Minibinder replacements against a FAS1 domain-containing protein

A loop phenylalanine stands out at this site on the FAS1 domain-containing protein of Nitritalea halalkaliphila. The site also includes a proline, a second phenylalanine on a strand, and several charged and polar side chains. All structures and binding outcomes here come from computation, and none has been measured.

Target sequence, possibly one domain of the protein: MFLVGICLWSCDAFEDLPVGQEKTVWETLLEREDAALFVSVVERLTIVDTLQAFSPITVFVPSPESLALWANVALPEDADSVQLDAARNRILYHVVFNRRLLGAIEEETLPTLFEPNVISVTLQSGVRVLNEQAAVIEGNVDARNGIIHFIDGFLNPM

Starting binder, 63 residues: LREFYEALAELRRSATPEEREFVERFVFDHFERMGDGLSEDERRRRLRALYEDVKRALAERRQ

Modelled complex:
Amino acid sequence: MFLVGICLWSCDAFEDLPVGQEKTVWETLLEREDAALFVSVVERLTIVDTLQAFSPITVFVPSPESLALWANVALPEDADSVQLDAARNRILYHVVFNRRLLGAIEEETLPTLFEPNVISVTLQSGVRVLNEQAAVIEGNVDARNGIIHFIDGFLNPM
Amino acid sequence: LREFYEALAELRRSATPEEREFVERFVFDHFERMGDGLSEDERRRRLRALYEDVKRALAERRQ
């Protein structure tokens, strides 16, 4: 009786390990404490499906502090549909076409999902700086449908 | 770009898990080959063509 229990424990306990990235950008962000406010904003603006998309994306996640300052003005609790649409575009401005690994981003412009607005990248002392407004602080967080880069500010279209 | 991403999100909502996996491979492969030097107009044309190809492939699979 006990020998059978021991065999079952050792024979049946293995689970297949994940192969590659199984979590989308959205699912990956849900696990990050430093993305909690960004997650709540994305939910309120109804853009979760974009972050779950089939199509590859790159997402620049603003710092919680910068996002909060922007949201306090742009997303009041009583925001109307015009304000919500404008805020949605500002969050989509942080979403870029295709996978863009940090090391492959040079001094260039990046097309965003808030067309025709682009993000301008400069290299300042080895750091990628966006719109001269925010630096990448943690890059290349890989997900099934994209790449996440954390930045130290909230981006305004130039 | 946004319109393309939103159109695919709608297809994703109606797709079975197997169909989602099929479309992901199709789209990811196309994006790997697309590169990032395209003009806005060329990119838009390729994405529209890709979307139509995805719809066709799903319709054929559902038969």

The binder has three helices. Helix 1 runs from the target's L113 toward D49, helix 2 crosses the target's F54, P56 and F97, and helix 3 also reaches F97. Each mutant is made from the best design so far, called the current lead, and compared with it.

1. The binder with Y5R should bind far less avidly than the starting design. Y5, on helix 1, rests against the target's S55, P56, I57 and L113 and hydrogen-bonds to the P56 backbone. With arginine there, no reliable bound structure emerges, probably because a flexible, charged side chain is a poor substitute for a ring on this largely nonpolar patch.

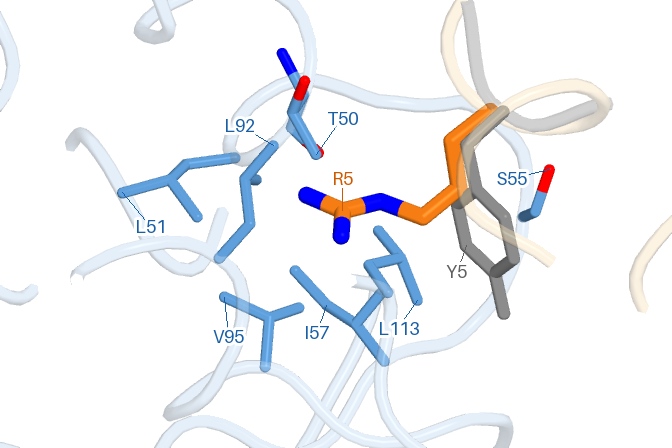
Y5R laid onto the earlier pose near the target's S55, I57 and L113, with the old side chain gray, the new one orange and target residues blue. In every panel, a dashed line is a polar contact in that particular model; the text follows the consensus of the predictions, so the two can differ.

2. With L1A, F4H, V27A and F31Y, predicted affinity falls steeply. The binder's N-terminal L1 lies against the target's F97, P111, L113 and E115, and F31 on helix 2 covers the target's P56, F97 and N98. F4 and V27 only graze the site. The mutant cannot be placed with confidence, and although positions 1 and 31 are the likelier causes, neither is isolated here.

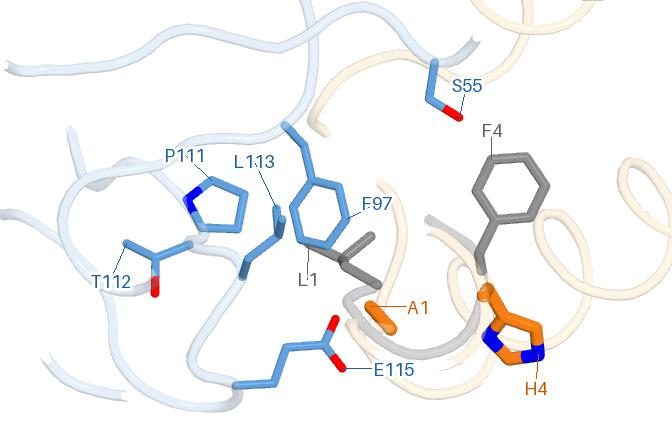
L1A and F4H, with the target's S55, F97, P111, L113 and E115.

3. Under F31A alone, binding is predicted to be worse. Alanine removes the ring that spans the target's P56, F97 and N98, and the binder's position becomes uncertain. A methyl group presumably cannot reach across the proline and phenylalanine rings, both natural partners for an aromatic side chain.

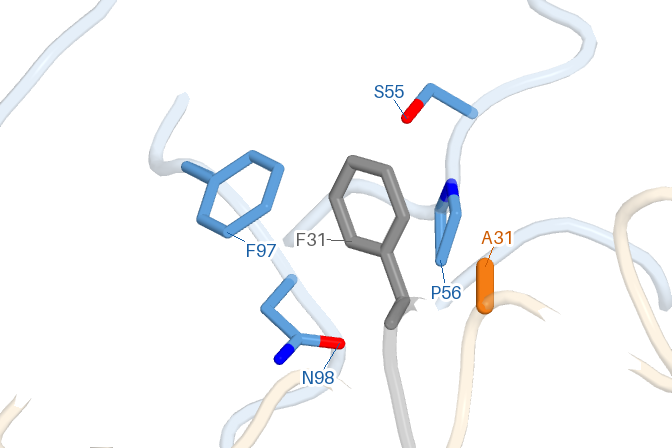
F31A beside the target's S55, P56, F97 and N98.

4. As for L8Y, the binder is expected to end up binding worse. L8 on helix 1 just brushes the target's F54 and S55, whereas tyrosine makes fuller contact with both. The contacts do not explain the loss, but they show that touching more of the target need not help. The starting design remains the current lead.

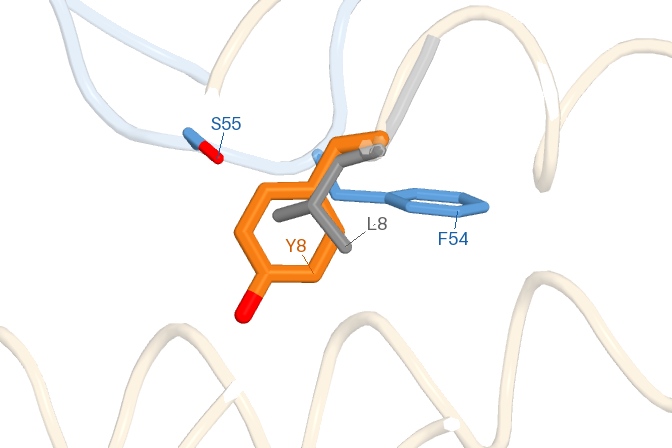
L8Y near the target's F54 and S55, with the old binder laid onto the new pose.

5. With R2A, Y5F, E24S and G35S installed, the design is predicted to be a far inferior binder. The replacements remove the groups that make R2's hydrogen bond to the target's N89, Y5's to the target's P56 backbone, and E24's salt bridge to the target's R144. The binder's G35, in a loop, only skims the target's N98. No dependable pose is found, and the lost polar links may share the blame.

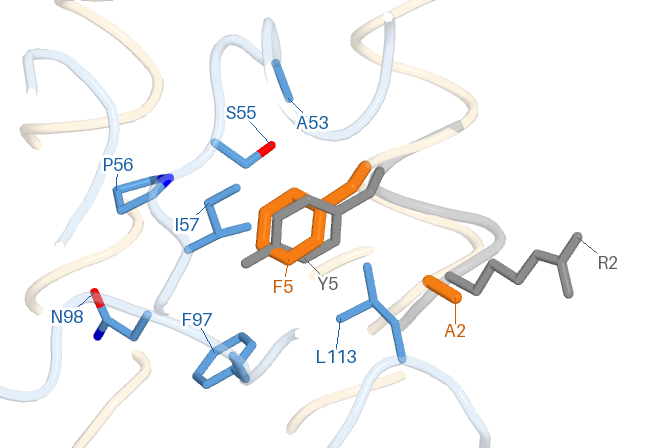
Y5F and R2A laid onto the earlier pose, near the target's P56, I57, F97, N98 and L113.

6. The D36N mutant far outperforms the current lead in predicted binding. D36, in the loop between helices 2 and 3, hardly reaches the target's R100. Asparagine settles against R100 and hydrogen-bonds to the target's N98 and the backbone of R99. The likely reason is that an amide can donate hydrogen bonds, which a carboxylate of similar size cannot. D36N is carried forward.

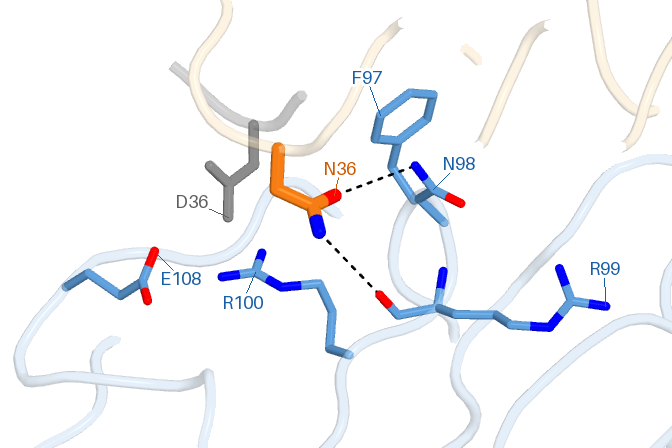
D36N with the target's N98, R99 and R100.

7. The binder with R43W should bind far less avidly than the current lead. R43 extends from helix 3 to lie against the target's F97 and P111. Those nonpolar partners might seem to invite tryptophan, yet the mutant has no convincing bound arrangement. The rigid indole may not fit where a slender arginine can bend.

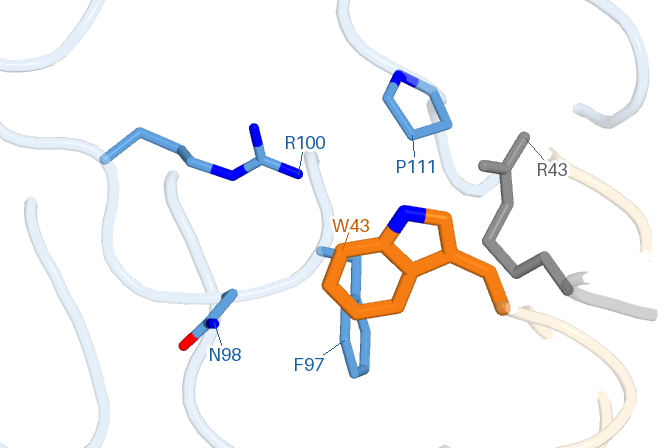
R43W near the target's F97, N98, R100 and P111.

8. With E24I, computed affinity drops sharply. E24 on helix 2 touches the target's F54 and R144 and forms a salt bridge with the latter. Isoleucine cannot pair with that charge, and the binder's placement becomes unreliable. This suggests that the acid matters here, although the change to a branched shape could also contribute.

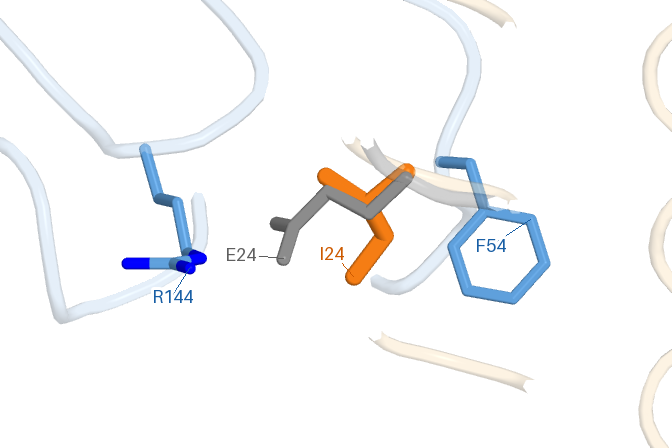
E24I laid onto the earlier pose, with the target's F54 and R144.

9. Under Y5S, L8A, R13H and V27T, modelled binding is much worse. In the current lead, Y5 also reaches the target's F97 and the N98 backbone, R13 pairs with the target's D49, V27 touches the target's F54, and L8 makes only marginal contact. The mutant yields no trustworthy complex. Losing the tyrosine ring is a plausible cause, but its share cannot be separated from the rest.

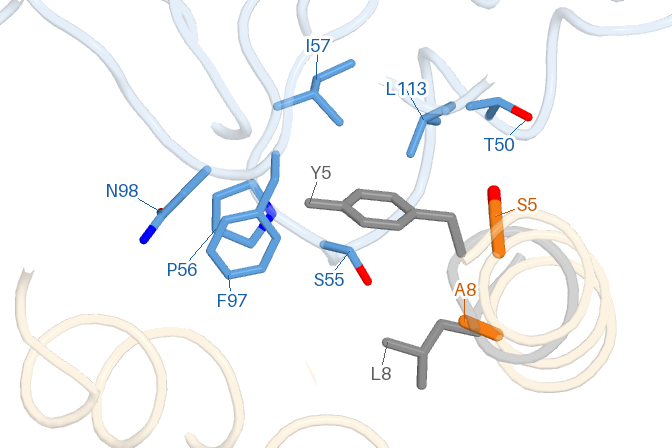
Y5S and L8A laid onto the earlier pose, near the target's S55, P56, I57, F97 and L113.

10. As for R13K, the binder is predicted to bind about as well as before. Lysine keeps the salt bridge from helix 1 to the target's D49, so either positive side chain appears to serve. The arginine's close packing there is lost, as is the hydrogen bond from the binder's N36 to the target's R99 backbone, at no evident cost. The current lead keeps R13.

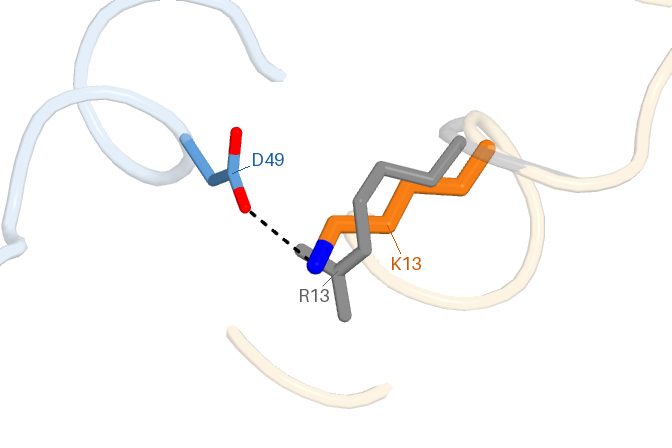
R13K and the target's D49.

11. With L1F, M34A, G35F and E40Q installed, the design should prove a far inferior binder. The binder's L1 and M34 both touch the target's F97, and the G35 backbone hydrogen-bonds to the target's N98. E40Q removes a negative charge near the target's E115, which might be expected to help, but the model finds no secure pose. Altered packing around F97, or bulk in place of a loop glycine, could outweigh any such relief.

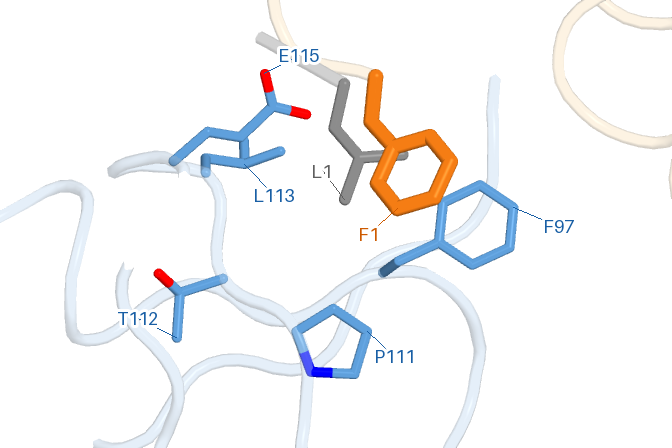
L1F with the target's F97, P111, L113 and E115.

12. The F28N mutant outperforms the current lead in computed binding. F28 on helix 2 contacts the target's F54, P56, R144 and N145. Asparagine keeps only P56 from that group and adds a hydrogen bond to the target's R99. Elsewhere, the binder loses R13's salt bridge to D49, E24's packing against R144 and N36's bond to the R99 backbone. A small amide may suit this arginine-flanked spot better than a ring does, though the contacts explain the gain only in part. F28N joins D36N in the current lead.

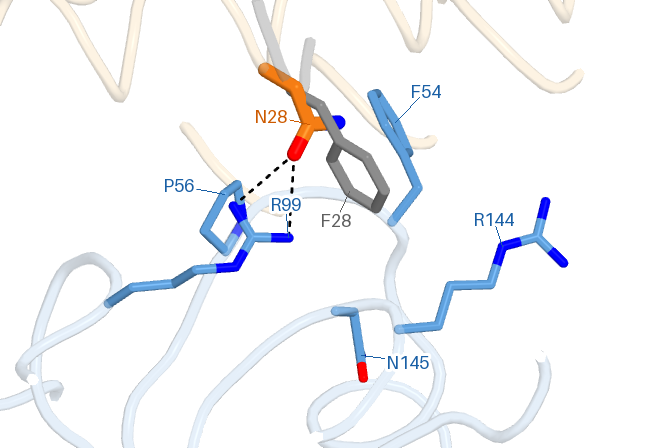
F28N among the target's F54, P56, R99, R144 and N145.

13. The binder with R2E should bind much less avidly than the current lead. R2, at the start of helix 1, leans on the target's L92. It sits close to the target's R88 in the starting design, so reversing its charge looks attractive, yet the glutamate mutant cannot be positioned reliably. The contacts offer no clear explanation, although arginine's reach may count for more than the nearby like charge.

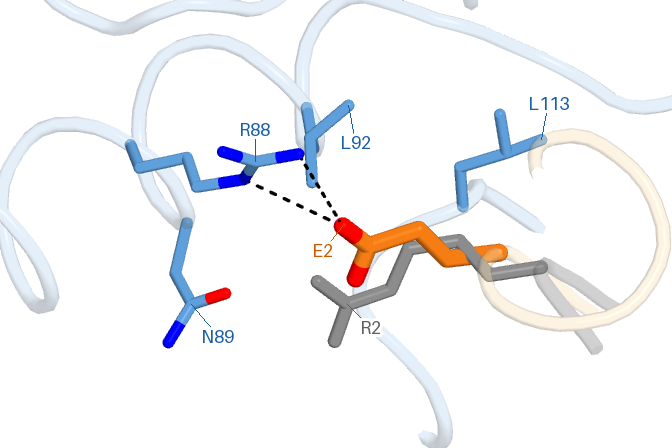
R2E near the target's R88, N89, L92 and L113.

14. With V27S, F31A, N36G and R43E, predicted affinity falls a long way. Each original side chain touches the target: V27 at F54, F31 at S55, P56, F97 and N98, N36 at R100, and R43 at F97 and P111. The mutant has no well-defined binding mode. F31A is already unfavorable alone in the starting design, and the other replacements may add to the damage.

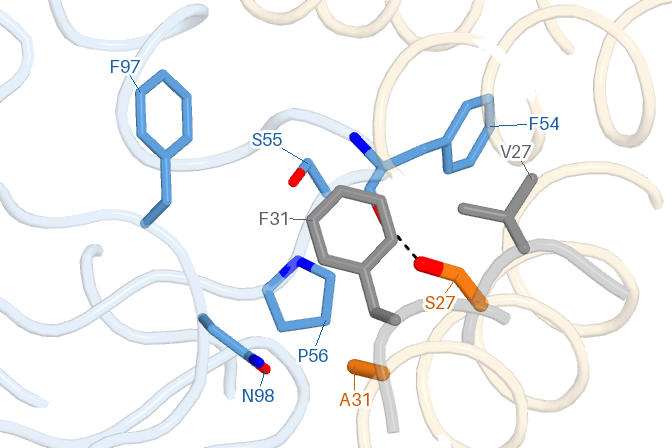
F31A and V27S, with the target's F54, S55, P56, F97 and N98.

15. Under L1N, R2Y, Y5F and A9I, binding is computed to be far worse. The binder's N1 keeps a backbone hydrogen bond to the target's E115 but gives up leucine's nonpolar contacts. F5 stays on the target's I57, F97 and L113 without tyrosine's bonds to the P56 and N98 backbones. There are gains too: Y2 hydrogen-bonds to the target's R88, I9 meets the target's D49 and T50, and R13 recovers its salt bridge. The losses at positions 1 and 5 plausibly outweigh these additions.

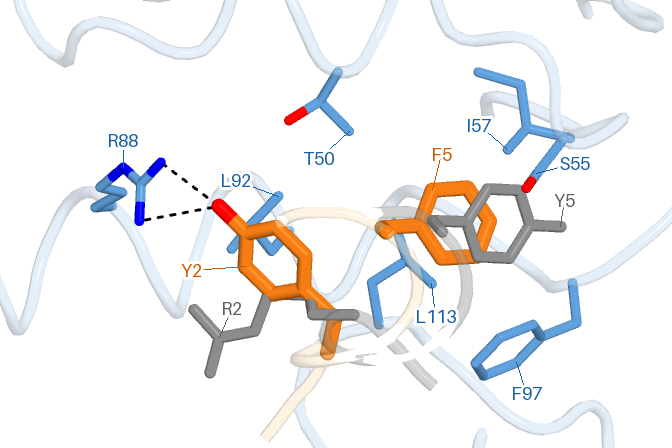
Y5F and R2Y, with the target's S55, I57, R88, L92, F97 and L113.

16. As for L8M, R12D, E21D and V23L, the binder is expected to end up binding better. On helix 1, M8 and D12 keep contact with the target's F54 and extend to its S55 and A53, respectively. On helix 2, L23 stays against F54, while D21 forms a salt bridge to the target's R144 where E21 has no steady partner. The binder's A9 and R13 also re-engage the target's D49. A closer fit around F54 and the added charge pairs could both help, but no single replacement can be credited. All four are carried forward.

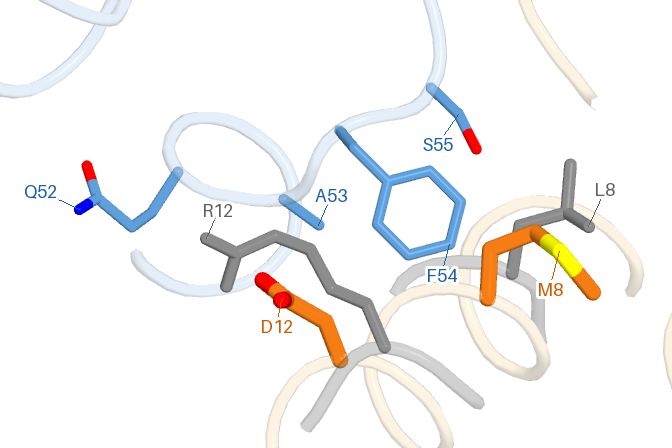
R12D and L8M near the target's Q52, A53, F54 and S55, with the old binder laid onto the new pose.

17. With M8Q, E24R, F31A and N36Q installed, the design is predicted to be a much poorer binder. Q8 gains hydrogen bonds to the target's F54 backbone and S55, but R24 faces the target's R144 with a like charge in place of a salt bridge. A31 retains only the target's P56, and Q36 scarcely reaches the target's N98. The binder shifts, and its L1 and R2 lose their hydrogen bonds to the target's E115 and N89. The new contacts, including a salt bridge from R43 to E115, apparently cannot compensate.

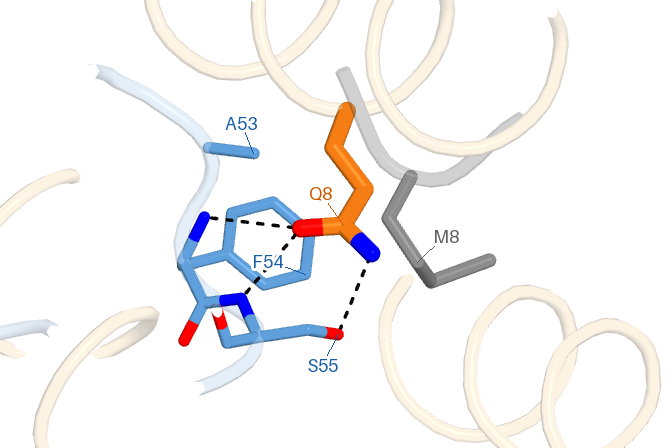
M8Q with the target's A53, F54 and S55.

18. The S39A mutant roughly matches the current lead in predicted binding. Position 39 lies in the loop before helix 3, and neither serine nor alanine makes lasting contact with the target, which fits the neutral result. The binder's E40 no longer sits near the like charge of the target's E115, but this brings no evident benefit. S39 is retained.

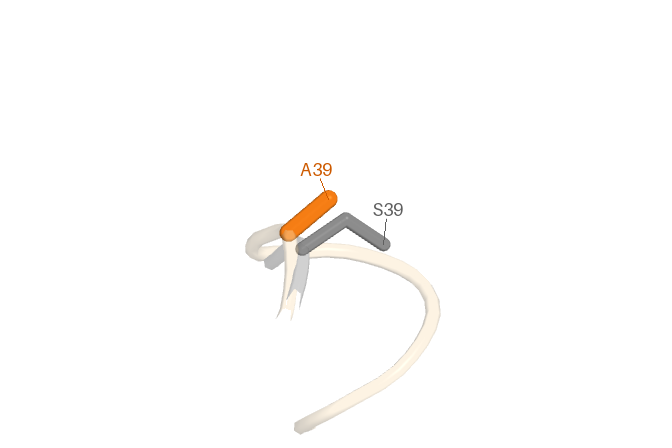
S39A, with no target residue close enough to be drawn.

The best design overall is mutant 16, which carries L8M, R12D, E21D, V23L, F28N and D36N. Its interface is modelled with confidence, and it is predicted to bind far better than the starting design.

Final binder: LREFYEAMAELDRSATPEERDFLERFVNDHFERMGNGLSEDERRRRLRALYEDVKRALAERRQ

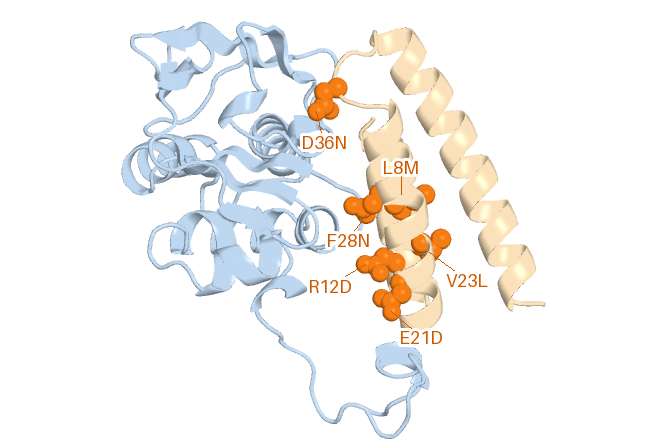
The whole final complex, with the target pale blue, the binder pale orange and the side chains that differ from the start as orange spheres.

The predictions favor a binder that covers the target's P56, I57, F97, P111 and L113 with leucine at position 1, tyrosine at 5 and phenylalanine at 31, flanked by arginines at 2 and 43. Single replacements support the choices at 2, 5, 31 and 43, while the case for L1 and for the Y5 hydroxyl rests on combined ones. Around the target's F54, the favored arrangement is M8, D12, L23 and V27, none of them tested individually.

At the polar edges, the predictions favor small amides facing the target's N98 to R100 loop: asparagine at 36 above all, and also at 28. They favor acids facing the target's R144, with firmer evidence for E24 than for D21, and accept either arginine or lysine at 13 opposite the target's D49. They argue against arginine at 5, alanine at 31, tyrosine at 8, tryptophan at 43, glutamate at 2 and any of the tested losses of the acid at 24. New contacts elsewhere do not rescue mutants that give up the packing around the target's F97.